# Tuning a nanobody against a phage head-tail adaptor

The target, a phage head-tail adaptor from Paracoccaceae: MIKADFYKPTITKGDYQEDILSWAHQFSSGVKTKTVTFKDILAAQQSVSDVSLLVYCRKNPNTMAIESNWQVELAGDRYEVNGIDANPSNRAEIILYCERVTP

The starting nanobody, the binder: QVQLQESGGGLVQPGGSLRLSCAASGSIVIMYDMGWYRQAPGKQREQVATINRDNKIDYADSVKGRFTISRDNAKNTVYLQMNSLKPEDTAVYYCNALKQRTSGTVTESWGQGTQVTVSS

The two are predicted to dock like this:
Amino acid sequence: MIKADFYKPTITKGDYQEDILSWAHQFSSGVKTKTVTFKDILAAQQSVSDVSLLVYCRKNPNTMAIESNWQVELAGDRYEVNGIDANPSNRAEIILYCERVTP
Amino acid sequence: QVQLQESGGGLVQPGGSLRLSCAASGSIVIMYDMGWYRQAPGKQREQVATINRDNKIDYADSVKGRFTISRDNAKNTVYLQMNSLKPEDTAVYYCNALKQRTSGTVTESWGQGTQVTVSS
């Protein structure tokens, strides 16, 4: 288990009416992770190229509120939630398909 | 990039049923807003059904109650079950995968299409 912090995107107006994207912390949770490695991509040949992390969360009111385009921070890195499997084979969990935030 | 391949089209009588499949490779369907669109000769392409990354489904009014979109994440495939088919459903059906990231980047892929013909 690793501590993860979850952030919701928020758009507000700046002093010049420009859109300002900010990230509102929603909750923290213990999670398990699985990294998609270059070796896994080569072995699968048709595997995903835009998934960098799978995040396994327990189902509770907080984690069930997660939506696509939220961000999660863990182990010093930031990831965007790209997809959510709310009905994995382990029904006590949800799986977040995340991509590392890069420039 | 995700690549999409449709199948399941064909000729069917009015009132019949078909199930279209959209098999994905190179990426995972759960990470995209997935959809079925259709284009009849001389008409603009129109939305038929979508299932987004938050599992919300939307249907065109002309197909509500007759068509069902679904996603099988284990098979990396999106389906369109078409029941009570009418001649006006005749079109080329296309699968679409769309992702708009928070950064503003848009990734979109289309399949090659599959012909559905509803005729006596």
């Amino acid at each position: 288990m690793i501590k993860a912090d979850f952030y919701k995107p928020t758009i507000t107006k700046g002093d010049y009416q420009e859109d300002i994207l900010s990230w509102a912390h929603q909750f923290s949770s213990g999670v398990k992770t699985k990294t998609v490695t270059f070796k896994d991509i080569l072995a699968a040949q048709q595997s995903v190229s835009d998934v960098s992390l799978l995040v396994y969360c327990r189902k509770n009111p907080n984690t069930m509120a997660i939506e696509s385009n939220w961000q999660v921070e863990l182990a010093g890195d930031r990831y965007e939630v790209n997809g959510i499997d709310a009905n994995p084979s382990n029904r006590a969990e949800i799986i977040l398909y995340c991509e590392r935030v890069t420039p | 990039q995700v690549q999409l391949q449709e199948s399941g089209g064909g000729l069917v009588q009015p009132g019949g049923s078909l199930r279209l499949s959209c098999a994905a490779s190179g990426s995972i369907v759960i990470m995209y807003d997935m959809g079925w669109y259709r284009q009849a000769p001389g008409k603009q392409r129109e939305q038929v059904a979508t299932i987004n990354r938050d599992n919300k489904i939307d249907y065109a009014d002309s197909v509500k109650g007759r068509f069902t979109i679904s996603r099988d994440n284990a098979k990396n495939t999106v389906y369109l079950q078409m029941n009570s088919l009418k001649p006006e459903d005749t079109a080329v059906y296309y699968c679409n995968a769309l992702k708009q990231r928070t950064s503003g980047t848009v990734t979109e892929s289309w399949g090659q299409g599959t012909q559905v013909t509803v005729s006596s």

The site spans target strands carrying Trp23, Asn69, Glu80 and Tyr97, and loops carrying Asp50 and Ser68. Numbering is sequential along each chain, not by an antibody scheme. Structures and outcomes are computed, not measured: binding changes reflect how a prediction model rates each interface. Each trial mutates the baseline, the best nanobody so far.

## Trial 1: Lys99His, Thr102Met

In CDR3, Lys99 forms a salt bridge with target Asp50, while Thr102 packs against target Leu21 and Trp23 and hydrogen-bonds to Asn69 and Glu80. Can histidine and methionine substitute?

Result: A large predicted loss, with no reliable pose. Losing the charge, the hydroxyl or both may be responsible.

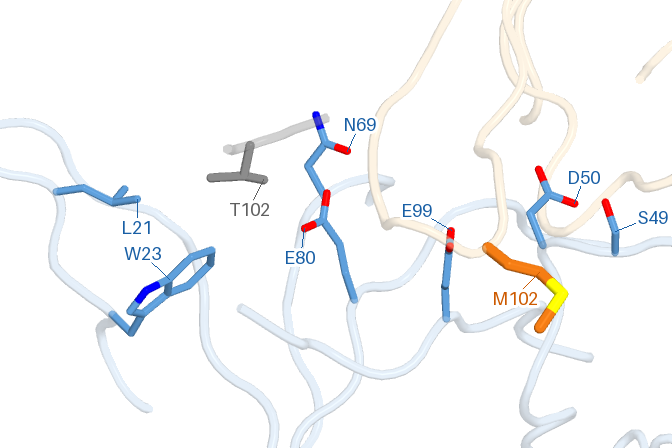
Thr102Met overlaid on the baseline pose near target Trp23 and Glu80, with the old side chain gray, the new orange and target residues blue. Throughout, dashed lines are the polar contacts of just the one model drawn; the text follows the consensus of the predictions, so the two can differ.

## Trial 2: Asp54Glu, Thr102Ser

Asp54 in CDR2 touches target Glu67 and hydrogen-bonds to Ser68; Thr102 bonds to target Glu80. What do close chemical relatives do?

Result: The pair comes out ahead in the prediction and becomes the baseline. Glu54 keeps the bonds to target Ser68. Ser102 gives up target Leu21 and Asn69 but keeps Trp23 and Glu80. Both preserve useful polar groups, though the contacts don't explain the gain.

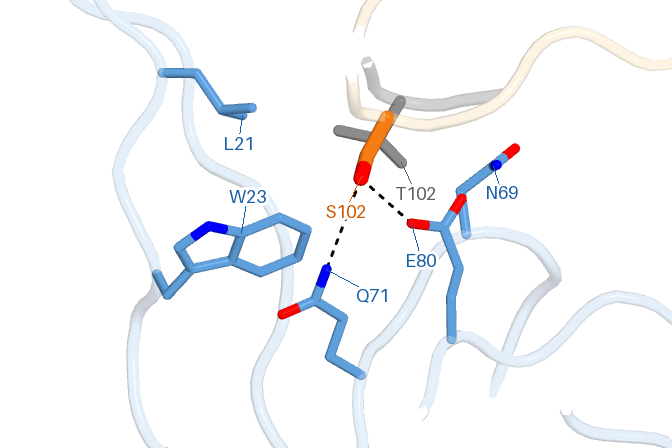
Thr102Ser beside target Trp23 and Glu80.

## Trial 3: Ile28Lys, Ile30Leu

In CDR1, Ile28 rests on target Val51 and Tyr97, and Ile30 on Asp85 and Tyr97. How do lysine and leucine compare?

Result: A predicted gain, and both carry forward. Lys28 retains target Tyr97, Leu30 adds Gly83, and binder Arg53 gains a hydrogen bond to the target's Asn82 backbone. Leucine may fit the strand better, but neither mutation is tested alone.

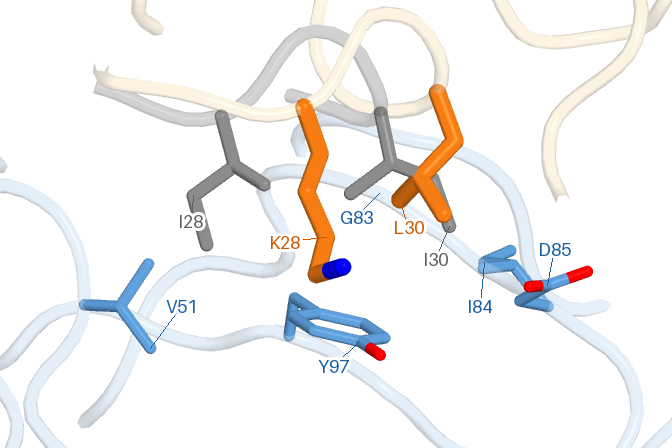
Ile28Lys and Ile30Leu near target Gly83 and Tyr97.

## Trial 4: Leu30Lys, Glu54Phe

Leu30 lies against target Gly83, Asp85 and Tyr97; Glu54 bonds to target Ser68. What about a charge at 30 and a ring at 54?

Result: This scores far below the baseline, without a dependable pose. Lysine may be costly to bury, and phenylalanine's side chain cannot hydrogen-bond.

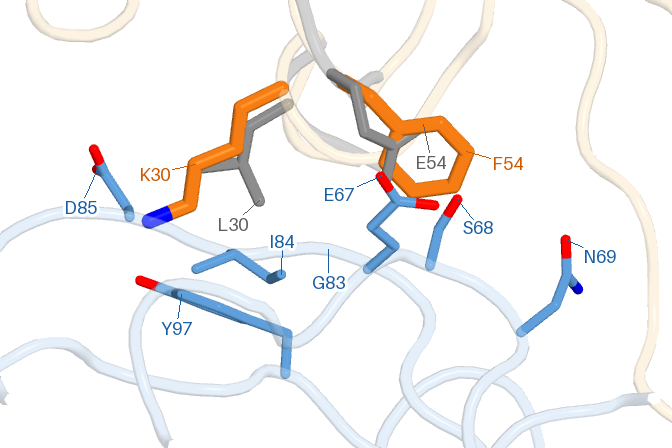
Leu30Lys and Glu54Phe overlaid on the baseline pose near target Tyr97 and Ser68.

## Trial 5: Leu30Val, Ser102Arg

Leu30 packs on target Tyr97, and Ser102 bonds to target Gln71 and Glu80. Can one shrink while the other grows?

Result: Predicted binding weakens sharply, and the placement is uncertain. Valine may underfill its spot, while arginine may sit awkwardly in serine's.

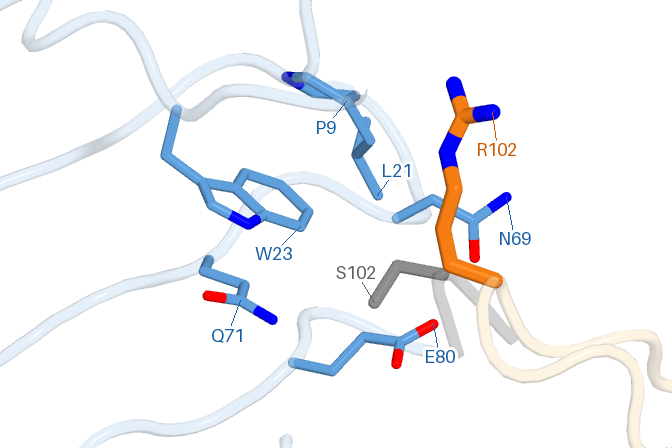
Ser102Arg near target Trp23, Gln71 and Glu80.

## Trial 6: Leu30Trp, Arg101Pro

Leu30 touches target Gly83, while Arg101 in CDR3 forms salt bridges with target Asp50 and Glu99. How do tryptophan and proline fare?

Result: They fall far behind in the prediction, with no clear pose. Tryptophan may be too bulky; proline removes a charge and constrains the backbone.

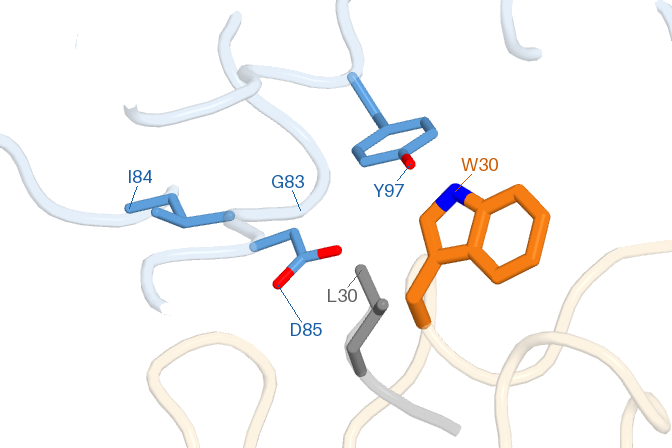
Leu30Trp near target Gly83 and Tyr97.

## Trial 7: Leu30Trp, Lys99Glu

Leu30 sits on target Tyr97; Lys99 here only grazes target Asp50, Asn82 and Glu99. What if tryptophan comes with a charge reversal?

Result: A large predicted loss, and no trustworthy pose. Besides tryptophan's bulk, the new glutamate probably faces repulsion from the target's acids.

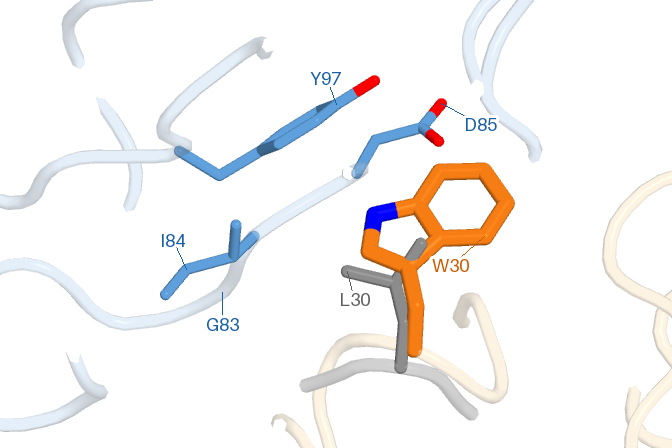
Leu30Trp beside target Asp85 and Tyr97.

## Trial 8: Val29Ile, Asp58Asn, Gln100Thr

Val29 (CDR1) and Asp58 (CDR2) make no lasting target contact, and Gln100 (CDR3) bonds to target Asn69 through its own backbone. Do these side chains matter?

Result: The trio scores above the baseline and replaces it. Thr100 keeps the backbone bond, and Ile29 and Asn58 still lack steady contacts. The contacts leave this gain unexplained.

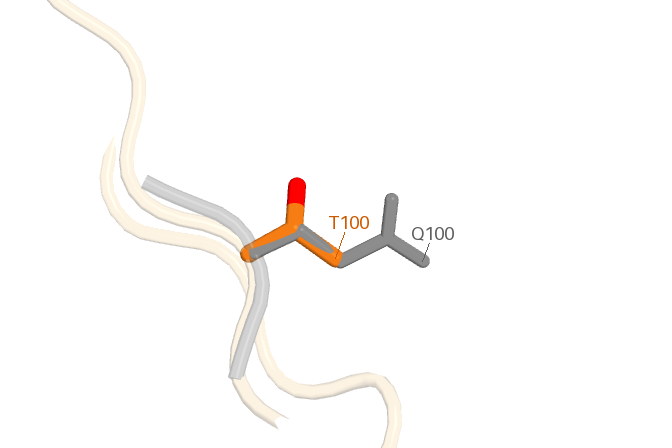
Gln100Thr, with no target residue close enough to draw.

## Trial 9: Leu30Met, Lys99Phe

Leu30 now covers target Gly83, Ile84, Asp85 and Tyr97. Lys99 pairs with target Asp50 and touches Asn82. Will nonpolar replacements serve?

Result: The prediction puts them far behind, with no settled pose. Phenylalanine cannot form the salt bridge, and flexible methionine may pack less snugly.

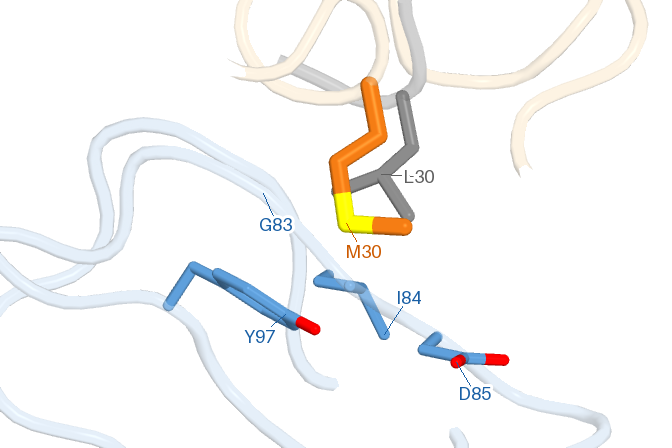
Leu30Met near target Ile84 and Tyr97.

## Trial 10: Lys28Thr, Glu54Lys

Lys28 leans on target Tyr97; Glu54 touches target Glu67 and bonds to Ser68. What happens when lysine moves from 28 to 54?

Result: A steep predicted loss, without a reliable pose. Lysine at 54 might attract target Glu67, but cannot accept hydrogen bonds as glutamate does. Threonine may also offer less packing.

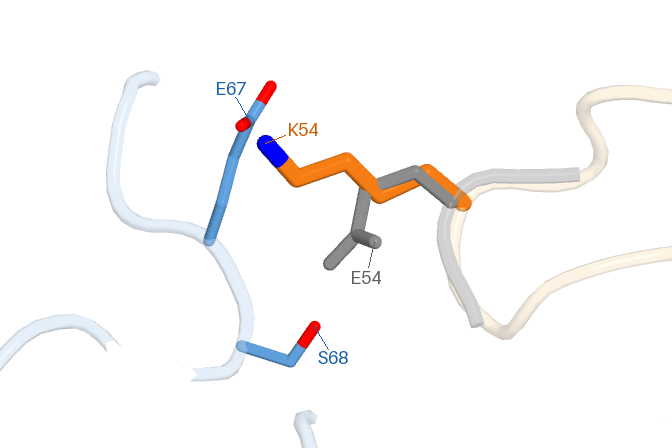
Glu54Lys overlaid on the baseline pose near target Glu67 and Ser68.

## Trial 11: Leu30Ile, Ser102Arg

Leu30 contacts target Gly83 through Asp85; Ser102 touches target Trp23 and bonds to Glu80. How does the original isoleucine pair with arginine?

Result: This scores far below the baseline, though a pose is still predicted. Ile30 loses target Gly83. Arg102 reaches target Pro9, Leu21 and Asn69 and keeps Trp23, but only its backbone bonds to Glu80. Broader packing may not repay the lost hydroxyl bond.

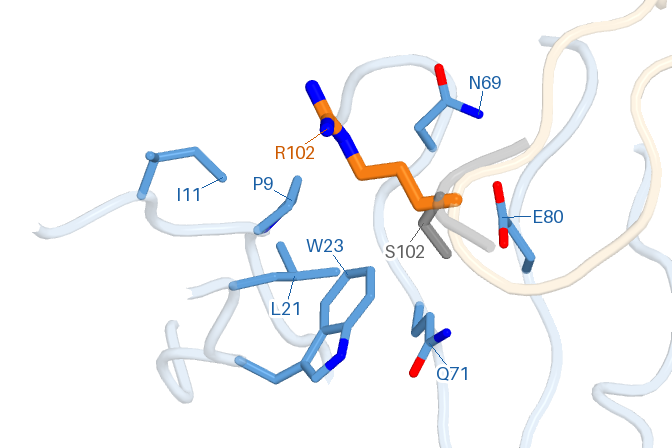
Ser102Arg among target Pro9, Leu21, Trp23 and Glu80.

## Trial 12: Leu30Thr, Arg53Phe

Leu30 packs on target Tyr97. Arg53 in CDR2 touches target Ser68 and hydrogen-bonds to Asn69 and the Asn82 backbone. Can threonine and phenylalanine fill in?

Result: They are predicted to weaken binding greatly, leaving the pose unresolved. Phenylalanine lacks arginine's hydrogen-bond donors, and threonine offers less nonpolar surface than leucine.

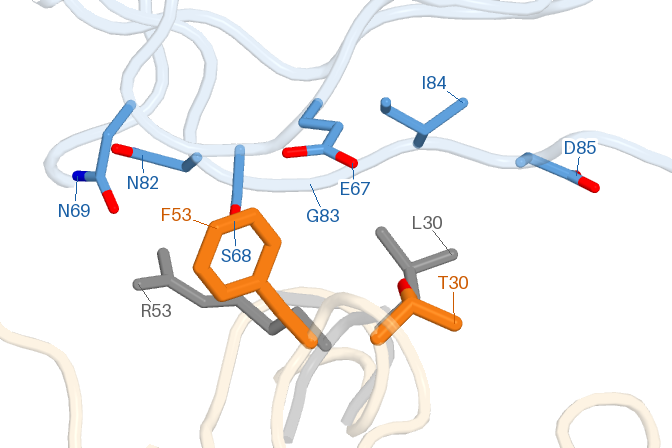
Leu30Thr and Arg53Phe overlaid on the baseline pose near target Asn69, Asn82 and Gly83.

## Trial 13: Leu30His, Ser102His

Leu30 meets target Tyr97, and Ser102 meets target Trp23 and Glu80. Does histidine suit these spots?

Result: The variant lands far behind in the prediction, with no convincing pose. A polar ring may mimic neither leucine's packing nor serine's compact hydroxyl.

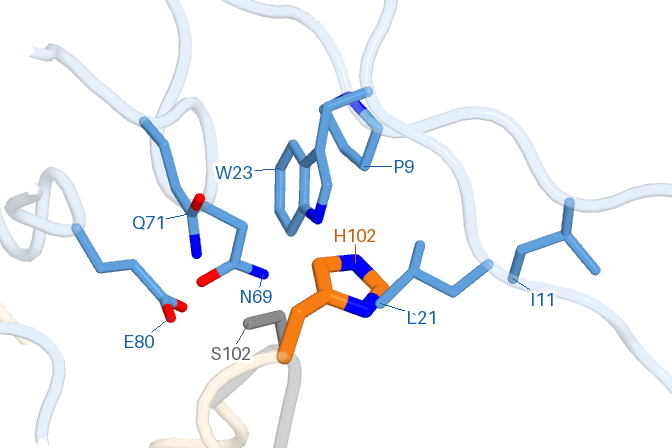
Ser102His near target Trp23 and Glu80.

## Trial 14: Glu54Gly, Arg101Tyr

Glu54 bonds to target Ser68, while Arg101 bridges target Asp50 and Glu99. What do neutral residues do here?

Result: A large predicted loss, with the placement uncertain. Glycine has no side chain to bond with and tyrosine cannot form salt bridges; either could matter.

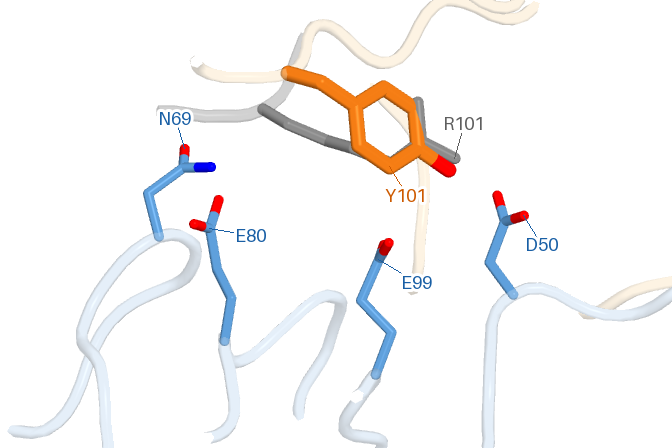
Arg101Tyr overlaid on the baseline pose near target Asp50 and Glu99.

## Trial 15: Leu30Gln, Ser102Gly

Leu30 packs against target Ile84 and Tyr97; Ser102 bonds to target Glu80. What about an amide at 30 and no side chain at 102?

Result: Predicted binding drops sharply, and no firm pose emerges. Glutamine may be too polar. Glycine lacks the hydroxyl, suggesting that smallness alone may not suffice.

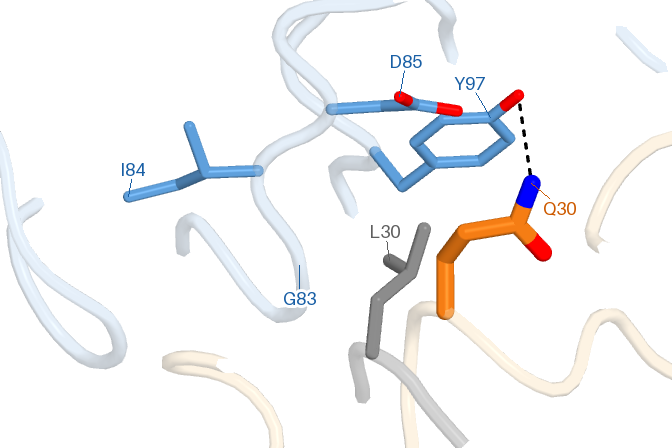
Leu30Gln near target Ile84 and Tyr97.

## Trial 16: Leu30Ile, Arg101Val

Leu30 reaches target Gly83, and Arg101 pairs with target Asp50 and Glu99. How do branched nonpolar residues compare?

Result: The variant keeps a predicted pose but scores far below the baseline. Ile30 loses target Gly83, and Val101 only brushes target Asn69, Glu80 and Asn82. Binder Lys99 picks up target Glu99, apparently too little to replace arginine's salt bridges.

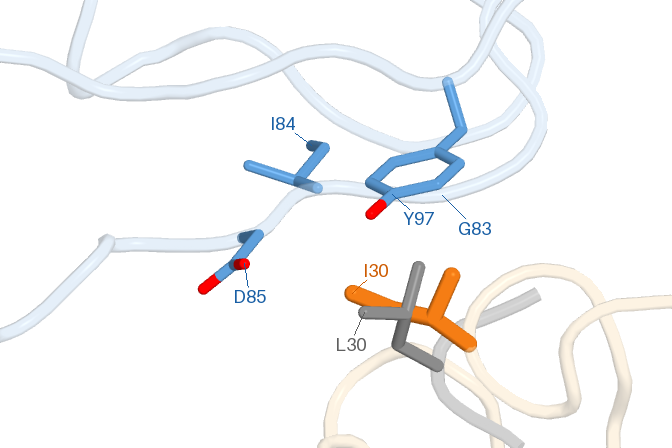
Leu30Ile near target Gly83 and Tyr97.

## Trial 17: Arg53Thr, Lys99Asp

Arg53 bonds to target Asn69 and Asn82; Lys99 pairs with target Asp50. Can shorter polar residues do their jobs?

Result: A heavy predicted loss, without a credible pose. Threonine probably lacks the reach, and aspartate would face a like charge.

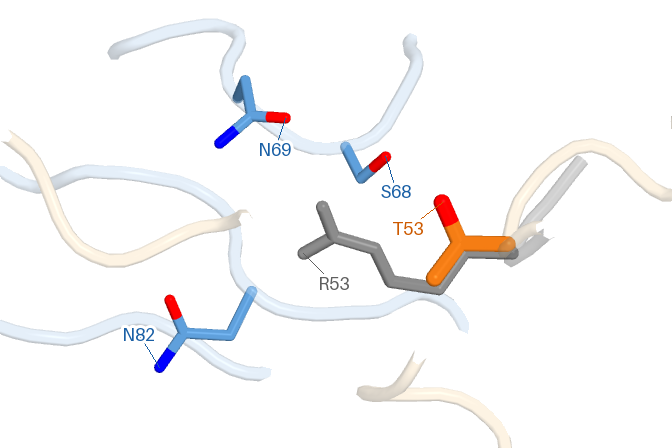
Arg53Thr overlaid on the baseline pose near target Asn69 and Asn82.

## Trial 18: Leu30Phe, Thr100Asn, Arg101Lys

Leu30 packs on target Tyr97, Thr100's backbone bonds to target Asn69, and Arg101 bridges target Asp50 and Glu99. Is preserving each residue's broad character enough?

Result: The trio comes out far behind in the prediction, with no reliable pose. Phenylalanine may crowd the strand, or lysine may span the acids less well; asparagine's part is unknown.

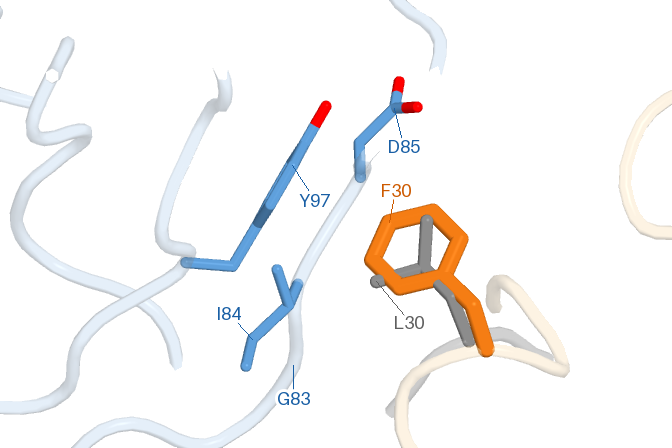
Leu30Phe near target Gly83 and Tyr97.

## The best design

Trial 8 gives the best nanobody, carrying Ile28Lys, Val29Ile, Ile30Leu, Asp54Glu, Asp58Asn, Gln100Thr and Thr102Ser. It scores far above the start in the prediction, with a moderately confident interface.

Its sequence: QVQLQESGGGLVQPGGSLRLSCAASGSKILMYDMGWYRQAPGKQREQVATINRENKINYADSVKGRFTISRDNAKNTVYLQMNSLKPEDTAVYYCNALKTRSSGTVTESWGQGTQVTVSS

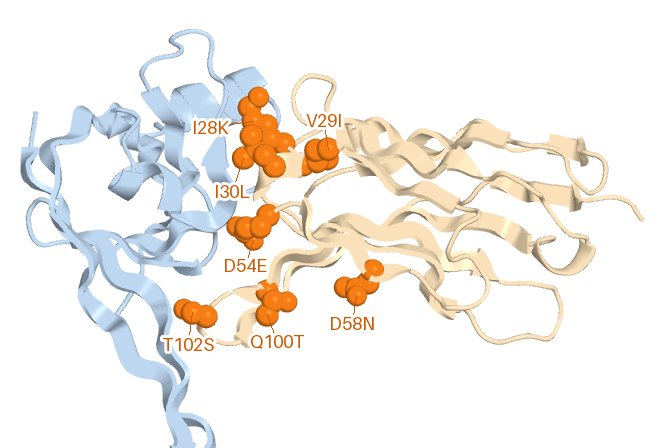
The final complex, with the target pale blue, the binder pale orange and mutated side chains as orange spheres.

## What this target wants

Mutations always came in groups, so each preference is an inference. The predictions favor leucine at binder position 30, against target Gly83 through Asp85 and Tyr97, with binder Lys28 and Met31 also packing on that tyrosine. In CDR2 they favor Arg53, bonding to target Asn69 and Asn82, and an acidic residue at 54, bonding to target Ser68.

In CDR3 they favor positive Lys99 and Arg101 facing target Asp50 and Glu99, and a small hydroxyl side chain at 102 beside target Trp23 and Glu80. Position 100 binds through its backbone in the models and accepts glutamine or threonine.

The predictions argue against aromatic or polar residues at binder position 30, bulk or glycine at 102, and removing or reversing the charges at 53, 54, 99 and 101.